# A nanobody against a clostridial DtxR-type protein

An arginine stood out on the helical surface of the target, an HTH DtxR-type domain-containing protein from Clostridia. It met the starting nanobody through a salt bridge, backbone hydrogen bonds and packing. All structures and effects on binding described here were computed, not measured.

Target sequence: MEKCINEQAKQLTPSAIKYLMATAQLCSAGEGARCVDVAARLNVSKPSAHAMIQNLCSLGLATKKRYGIVRLTPEGEAQAKLCEACYAPLYERMHAALALDEELCRSVALNVLSQSYERIDELAESLNTENTAYPMKEMYSL

Starting nanobody: QVQLVESGGGLVQVGGSLRLSCVVSGSSIFGYPMGWYRQAPGKRREMVADISILFAPLYAGSVKGRFTISRDNAKKTSYLQMNNVKPEDTGVYYCRLPKGSDYWGQGTQVTVSS

Computed backbone of the complex, before any changes:
Amino acid sequence: MEKCINEQAKQLTPSAIKYLMATAQLCSAGEGARCVDVAARLNVSKPSAHAMIQNLCSLGLATKKRYGIVRLTPEGEAQAKLCEACYAPLYERMHAALALDEELCRSVALNVLSQSYERIDELAESLNTENTAYPMKEMYSL
Amino acid sequence: QVQLVESGGGLVQVGGSLRLSCVVSGSSIFGYPMGWYRQAPGKRREMVADISILFAPLYAGSVKGRFTISRDNAKKTSYLQMNNVKPEDTGVYYCRLPKGSDYWGQGTQVTVSS
């Protein structure tokens, strides 16, 4: 019954990654995320949000509770953290290296993350090598 | 060296307004969310507002409709517009940049008096 989502999840679409991250952020603020709040945060229709949340559930990344409340599974939380660790540095590097406008940077960053999803652990490590090799705690002179 | 410097705090009357600024130096903020947190005496630090490039701004329930977060990436600055302030808004306001080891400013005091 308890399945490891990593064994079955091969990749997520850019849209699914957005929903996963939005849900994670809303969940961290309280008892979980309401589907209406996810829809509002992503500026999408309620039916669209419902459909994508159902998809996250089928992938073992989220669970539905009463009253439209959604929570992430432990695997969903772990994958959301990895997505967050990759997204910002991808966006920053695309902007810096290619001078892309903000809309294109958002799209490209999500697509790179989606295409690289099977190796998201490796991607996260690679994008954050500077943070790993030079921890900022030492810069604050504790 | 990355530094976050808050400004704009001070004494404000109940119902009044303040605008806080947070200037980041030593790093780009492109692609990263920025947040505002506050800590009242004897309480733990709480999220007030968060702004990202991917999602709509997020606000604590106690400040929704009264506070507005914004950013200017070219100036490496985040803003918190505080309107219709209440005594419970009193506290030290901190700016956050969750980049690298998670940078925080030194804080700026806001005191709401009647």
């Amino acid at each position: 019954m308890e399945k490891c989502i990593n064994e079955q999840a091969k990749q997520l679409t850019p849209s699914a990654i957005k929903y996963l991250m939005a849900t994670a952020q809303l969940c961290s603020a309280g008892e979980g995320a309401r589907c209406v709040d996810v829809a509002a945060r992503l500026n999408v229709s309620k039916p669209s949000a419902h459909a994508m949340i159902q998809n996250l559930c089928s992938l073992g990344l989220a669970t539905k509770k009463r009253y439209g409340i959604v929570r992430l599974t432990p695997e969903g939380e772990a994958q959301a953290k990895l997505c967050e660790a990759c997204y910002a540095p991808l966006y920053e590097r695309m902007h810096a290296a290619l001078a892309l406008d903000e809309e294109l940077c958002r799209s490209v960053a999500l697509n790179v993350l989606s295409q690289s999803y099977e190796r998201i652990d490796e991607l996260a490590e690679s994008l954050n090598t500077e943070n790993t090799a030079y921890p900022m705690k030492e810069m604050y002179s504790l | 060296q990355v530094q976050l410097v808050e400004s704009g705090g001070g004494l404000v009357q109940v119902g009044g307004s303040l605008r806080l600024s947070c200037v980041v130096s030593g790093s780009s903020i492109f692609g990263y969310p920025m947040g505002w947190y506050r800590q009242a005496p004897g309480k733990r630090r709480e999220m007030v507002a968060d702004i990202s490039i991917l999602f709509a701004p997020l606000y604590a329930g106690s400040v929704k409709g009264r506070f507005t977060i914004s950013r200017d990436n070219a100036k490496k600055t985040s803003y918190l517009q505080m309107n219709n302030v209440k005594p419970e808004d009193t506290g030290v306001y901190y700016c956050r940049l969750p980049k690298g080891s998670d940078y925080w400013g030194q804080g700026t005091q806001v005191t709401v008096s009647s």

Numbering is sequential along each chain and follows no antibody scheme. The nanobody's CDR2 loop lay against that arginine, Arg41, while CDR1 and CDR3 converged on target Glu92. Each design was made from, and compared with, the best so far, called the reference.

## The loops facing Gln25 and Arg41

Mutating proline 33 to arginine improved predicted binding over the start. The CDR1 proline had made no stable contact, whereas arginine lay against target Gln25 and formed a salt bridge with Glu84. Its length and positive charge probably let it reach an acid that proline could not use. This design became the reference.

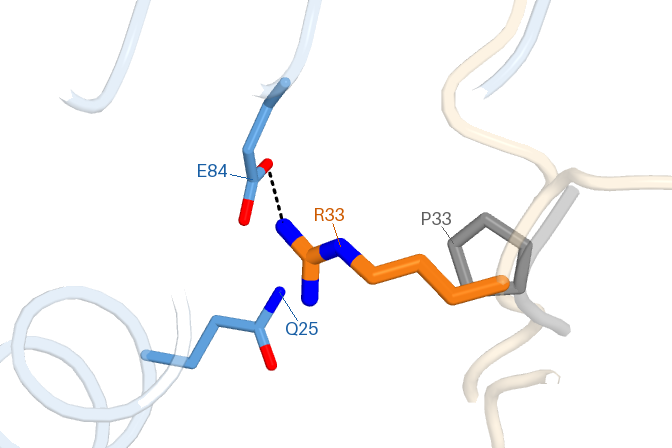
Proline 33 to arginine, with the old side chain gray, the new one orange, and target Gln25 and Glu84 blue. Throughout, dashed lines are the polar contacts of just the one model drawn; the text goes by what most predictions agree on, which may be fewer bonds.

With phenylalanine 55 to isoleucine and lysine 99 to glycine, modelled binding held steady, and the reference stood. The ring had spanned target Lys18, Met21, Ala22, Gln25, Arg41 and Leu42; isoleucine reached only Ala22 and Gln25. Glycine gave up the salt bridge to target Glu92. The pose shifted, however, and new CDR1 packing on target Met21, Glu84 and Pro89 may have compensated.

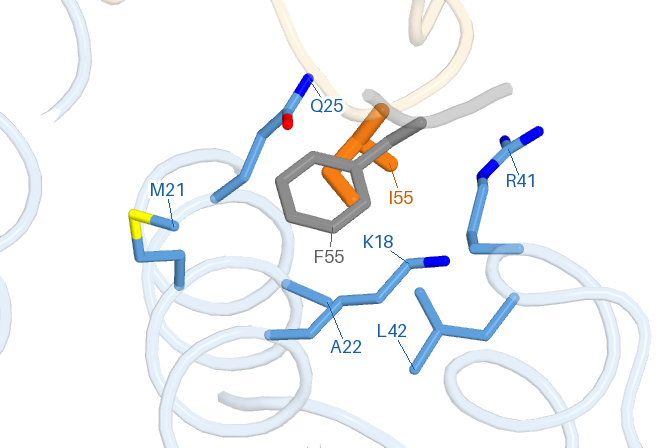
Phenylalanine 55 to isoleucine, near target Met21, Ala22 and Gln25.

For alanine 56 to glycine, the predicted interaction was essentially unaffected, and the design was set aside. Glycine lost the packing on target Arg41 but kept a backbone hydrogen bond. Binder Phe55 and Pro57 gained backbone bonds to that arginine, perhaps offsetting its lost salt bridge with binder Asp50.

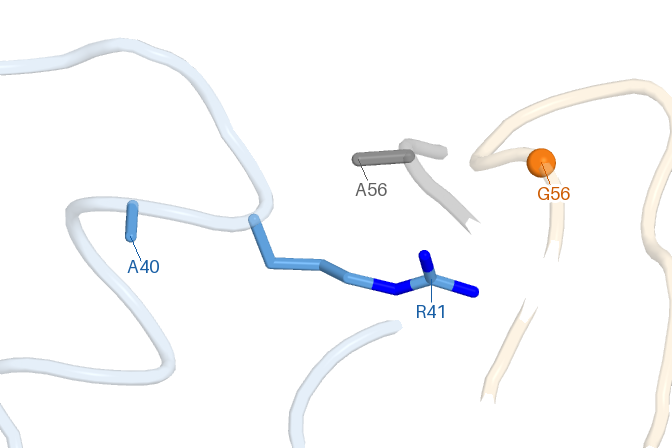
Alanine 56 to glycine, beside target Ala40 and Arg41.

## The helical surfaces beneath CDR1 and CDR2

In this binder, tyrosine 32 to histidine reduced predicted binding and was dropped. Tyrosine had covered target Ala88, Pro89 and Glu92, but histidine touched only Ala88. The smaller, more polar ring seemed unable to span this stretch of helix.

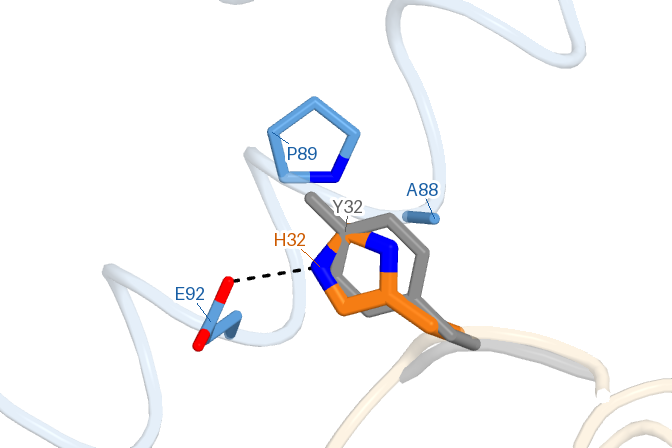
Tyrosine 32 to histidine, with target Ala88, Pro89 and Glu92.

The next design combined glycine 31 to alanine with phenylalanine 55 to valine, and its computed binding was far weaker than the reference's. Alanine lost glycine's light touch on target Tyr87, Ala88 and Tyr91. In a different pose, valine kept only Arg41 of the ring's target partners, while its backbone bonded to Arg106. Lost packing was a plausible cause, though either mutation could have contributed.

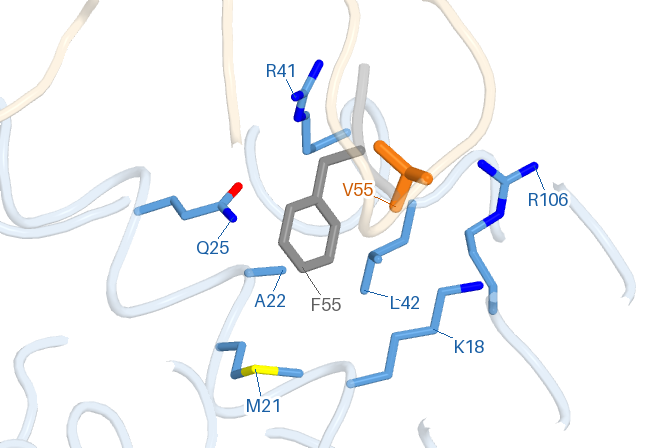
Phenylalanine 55 to valine, with target Met21, Arg41 and Arg106.

The effect of serine 27 to threonine with leucine 54 to valine was to lower predicted binding. Neither residue at position 27 held a stable contact. Valine 54 kept target Lys18 and Tyr87 but lost Leu110, suggesting that it was too short to reach this hydrophobic neighbor. Neither mutation was kept.

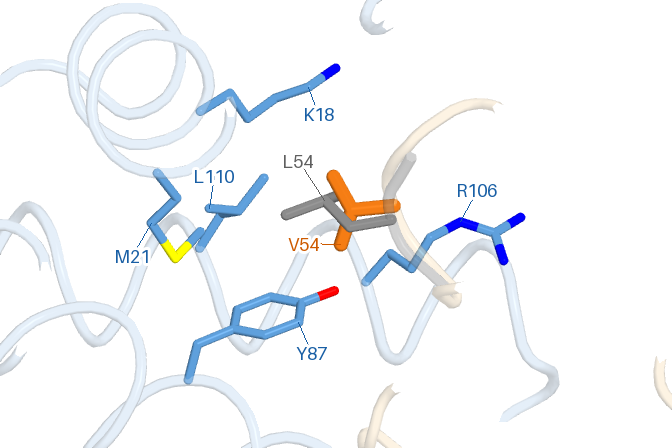
Leucine 54 to valine, among target Lys18, Tyr87 and Leu110.

When serine 28 to lysine was tried with phenylalanine 55 to glutamate, modelled binding fell steeply. Both formed salt bridges, binder Lys28 with target Glu92 and binder Glu55 with target Lys18. Yet glutamate lost the ring's packing on target Met21, Ala22, Gln25 and Arg41, and binder Arg33 came near the like charge of Arg41. The new ion pairs apparently could not repay these costs.

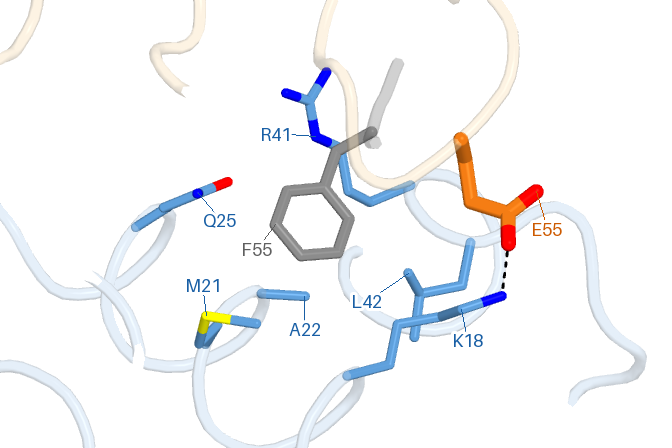
Phenylalanine 55 to glutamate, near target Lys18, Met21 and Leu42.

With leucine 58 to glycine, the predicted interaction suffered. Leucine had rested on target Leu26 and Arg41, whereas glycine merely grazed Arg41. Removing the side chain probably cost nonpolar contact and may have loosened CDR2, so leucine stayed.

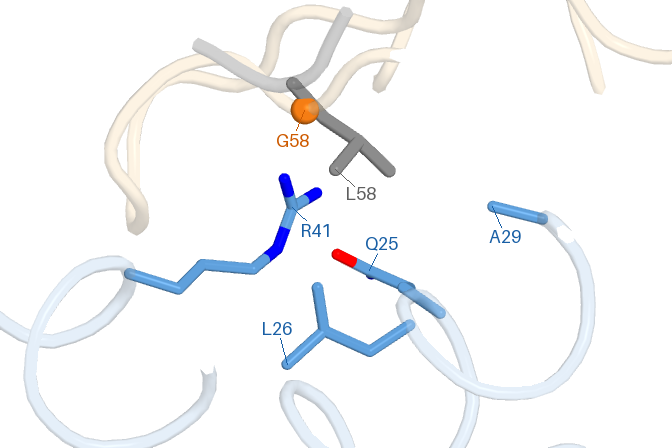
Leucine 58 to glycine, beside target Leu26 and Arg41.

Together, phenylalanine 30 to lysine, arginine 33 to tyrosine and phenylalanine 55 to valine greatly reduced computed binding. Lysine traded target Tyr91 and His95 for Glu92, tyrosine lost the salt bridge to target Glu84, and valine retained only target Arg41 and Leu42. The pose also moved, and no single mutation could be blamed.

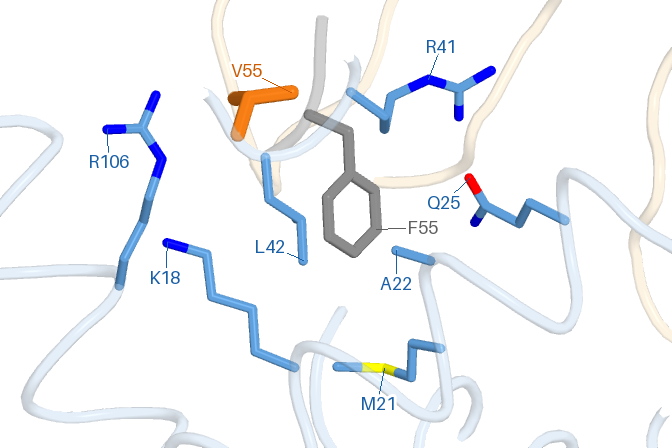
Phenylalanine 55 to valine, with target Gln25, Arg41 and Leu42.

## Around Glu92 and the CDR3 edge

Another design paired phenylalanine 30 to serine with isoleucine 53 to valine, and its predicted binding was stronger than the reference's. Serine only brushed target Tyr91 and His95, where the ring had packed. Valine kept target Tyr91, added Tyr87, and exchanged packing on Arg106 for a backbone hydrogen bond. Smaller side chains may have let the loops settle more comfortably. Both mutations were carried forward.

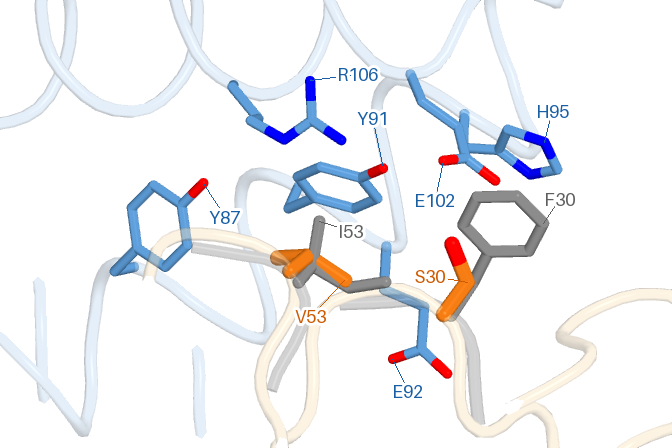
Phenylalanine 30 to serine and isoleucine 53 to valine, with target Tyr87, Tyr91, His95 and Arg106.

The joint effect of alanine 56 to glycine, lysine 99 to alanine and glycine 100 to leucine was to improve modelled binding, giving a new reference. Binder Gly56 bonded through its backbone to target Gln25 in place of Arg41, and Ala99 surrendered the salt bridge to target Glu92. Where glycine had scarcely met the target, leucine lay against Ala85, Ala124 and Asn128, with a backbone bond to Lys81. The pose shifted, and binder Ser30 and Gly31 now hydrogen-bonded to Glu92. The new packing and these bonds probably helped, though the mutations' shares could not be separated.

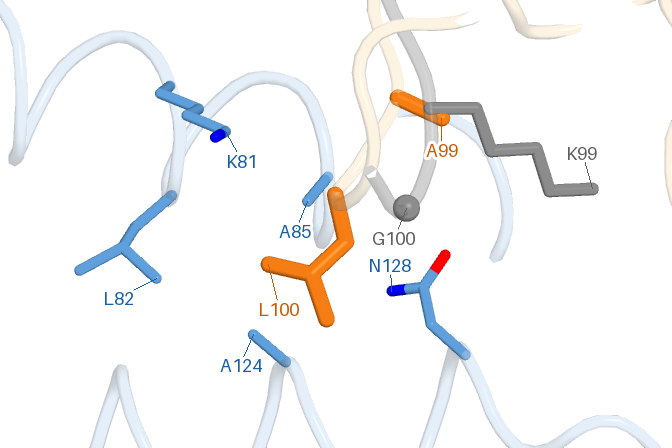
Glycine 100 to leucine and lysine 99 to alanine, with the old binder laid onto the new pose near target Lys81, Ala85, Ala124 and Asn128.

When leucine 54 to phenylalanine was tried, predicted binding dropped, and leucine was retained. The ring kept target Met21, Tyr87 and Leu110 and exchanged Arg106 for Lys18, but the CDR1 backbone bonds to target Glu92 disappeared. Extra bulk here may have disturbed the neighboring loop.

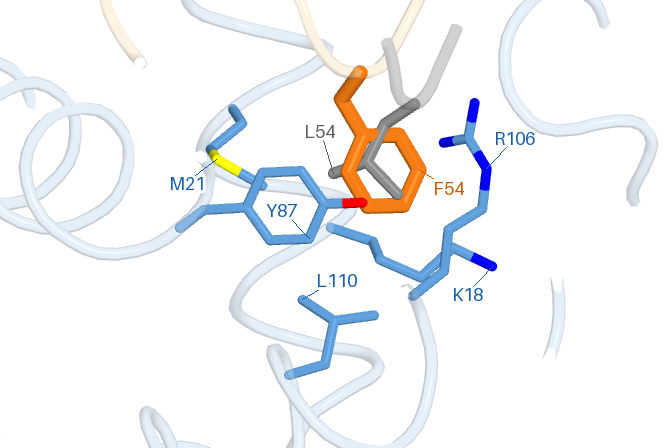
Leucine 54 to phenylalanine, among target Lys18, Met21, Tyr87 and Leu110.

With leucine 100 to phenylalanine, the computed interaction benefited, and this design became the reference. The ring preserved leucine's packing and extended it to target Cys86, Leu127 and Glu130, while the backbone bond moved from Lys81 to Glu130. Binder Ser101 and Tyr103 also bonded to that glutamate. A broad aromatic face seemed to suit this partly nonpolar patch between helices.

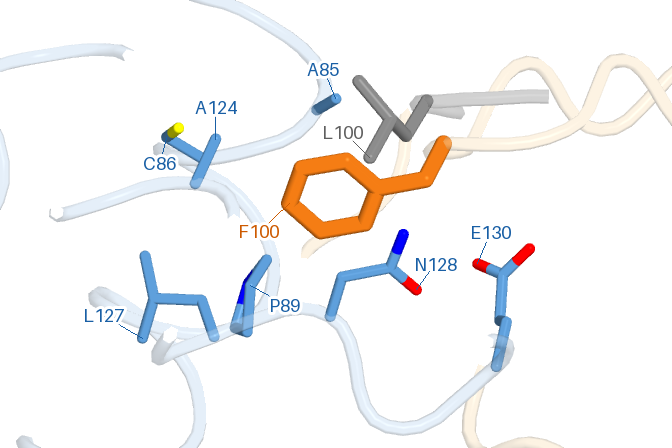
Leucine 100 to phenylalanine, with target Ala85, Cys86, Leu127 and Glu130.

## The CDR1 and CDR2 contacts revisited

Arginine 33 to lysine did not appreciably alter predicted binding, so arginine remained. Lysine only skimmed target Glu84, while binder Asp50 gained packing on target Gln25. A nearby positive charge may have sufficed without a firm salt bridge.

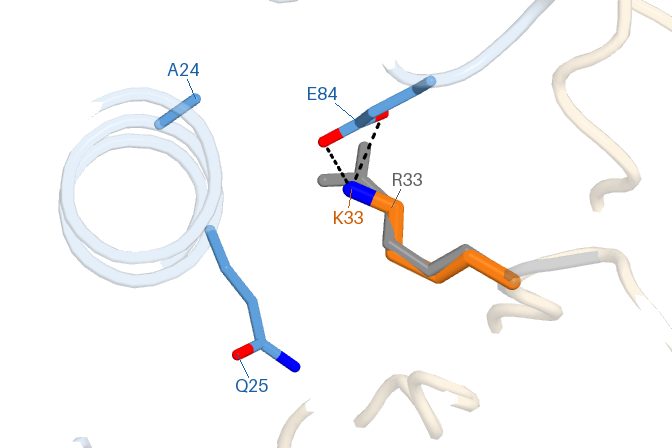
Arginine 33 to lysine, near target Gln25 and Glu84.

For serine 30 to phenylalanine, modelled binding was far weaker than the reference's. The restored ring lay on target Tyr91, Glu92 and His95, but the hydrogen bonds from binder positions 30 and 31 to Glu92 vanished. This lone reversal suggested that, in this pose, a small polar residue was worth more than aromatic packing.

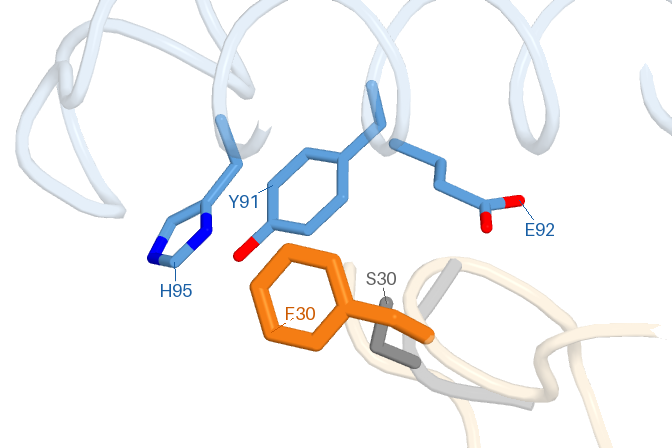
Serine 30 to phenylalanine, with target Tyr91, Glu92 and His95.

The effect of phenylalanine 55 to proline was a large reduction in predicted binding. Proline shed the ring's broad packing and its backbone bond to target Arg41, which it now scarcely reached. The pose shifted, and binder Ser30 and Gly31 lost their bonds to target Glu92. Proline's constrained backbone may have compounded the loss of surface.

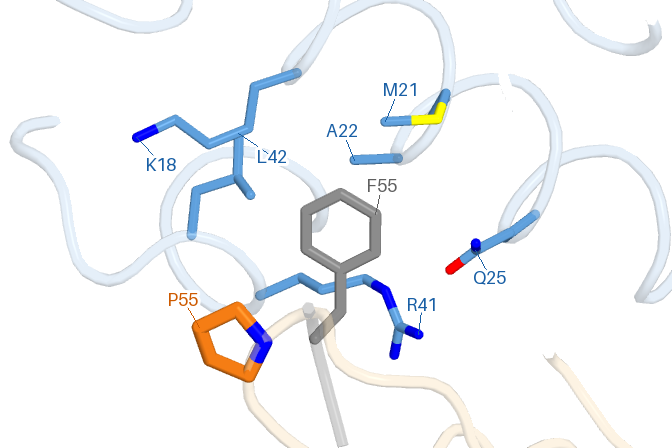
Phenylalanine 55 to proline, with target Met21, Gln25 and Arg41.

## The whole interface

The best design carried phenylalanine 30 to serine, proline 33 to arginine, isoleucine 53 to valine, alanine 56 to glycine, lysine 99 to alanine and glycine 100 to phenylalanine. It was predicted to bind far better than the start, through a confidently modelled interface.

Final nanobody: QVQLVESGGGLVQVGGSLRLSCVVSGSSISGYRMGWYRQAPGKRREMVADISVLFGPLYAGSVKGRFTISRDNAKKTSYLQMNNVKPEDTGVYYCRLPAFSDYWGQGTQVTVSS

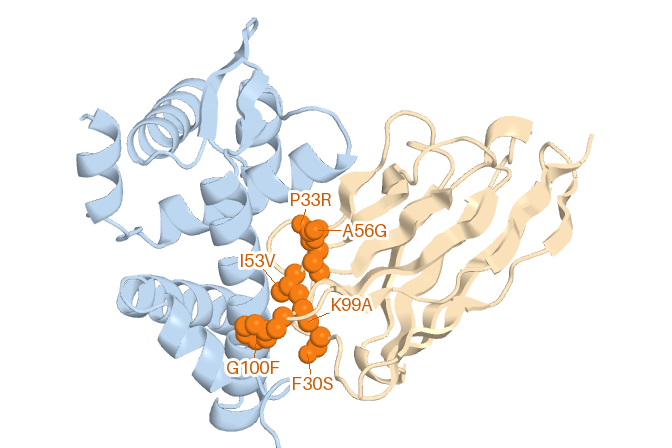
The final complex, with the target pale blue, the binder pale orange, and side chains that differ from the start as orange spheres.

The predictions favored aromatic anchors in the binder: Phe55 across the target surface around Met21 and Arg41, and Phe100 between target Ala85 and Leu127. Binder Tyr32, Leu54 and Leu58 supplied further packing. For the target's acids, they favored a small hydrogen-bonding residue at position 30 beside Glu92, a positive side chain at 33 near Glu84, and CDR3 hydrogen bonds to Glu130.

They argued against histidine at binder position 32, glycine at 58, and phenylalanine at 30 or 54, and probably against valine at 54. At position 55, proline fared badly alone, as did valine and glutamate alongside other mutations; only isoleucine, with a second mutation and a shifted pose, matched phenylalanine in predicted binding.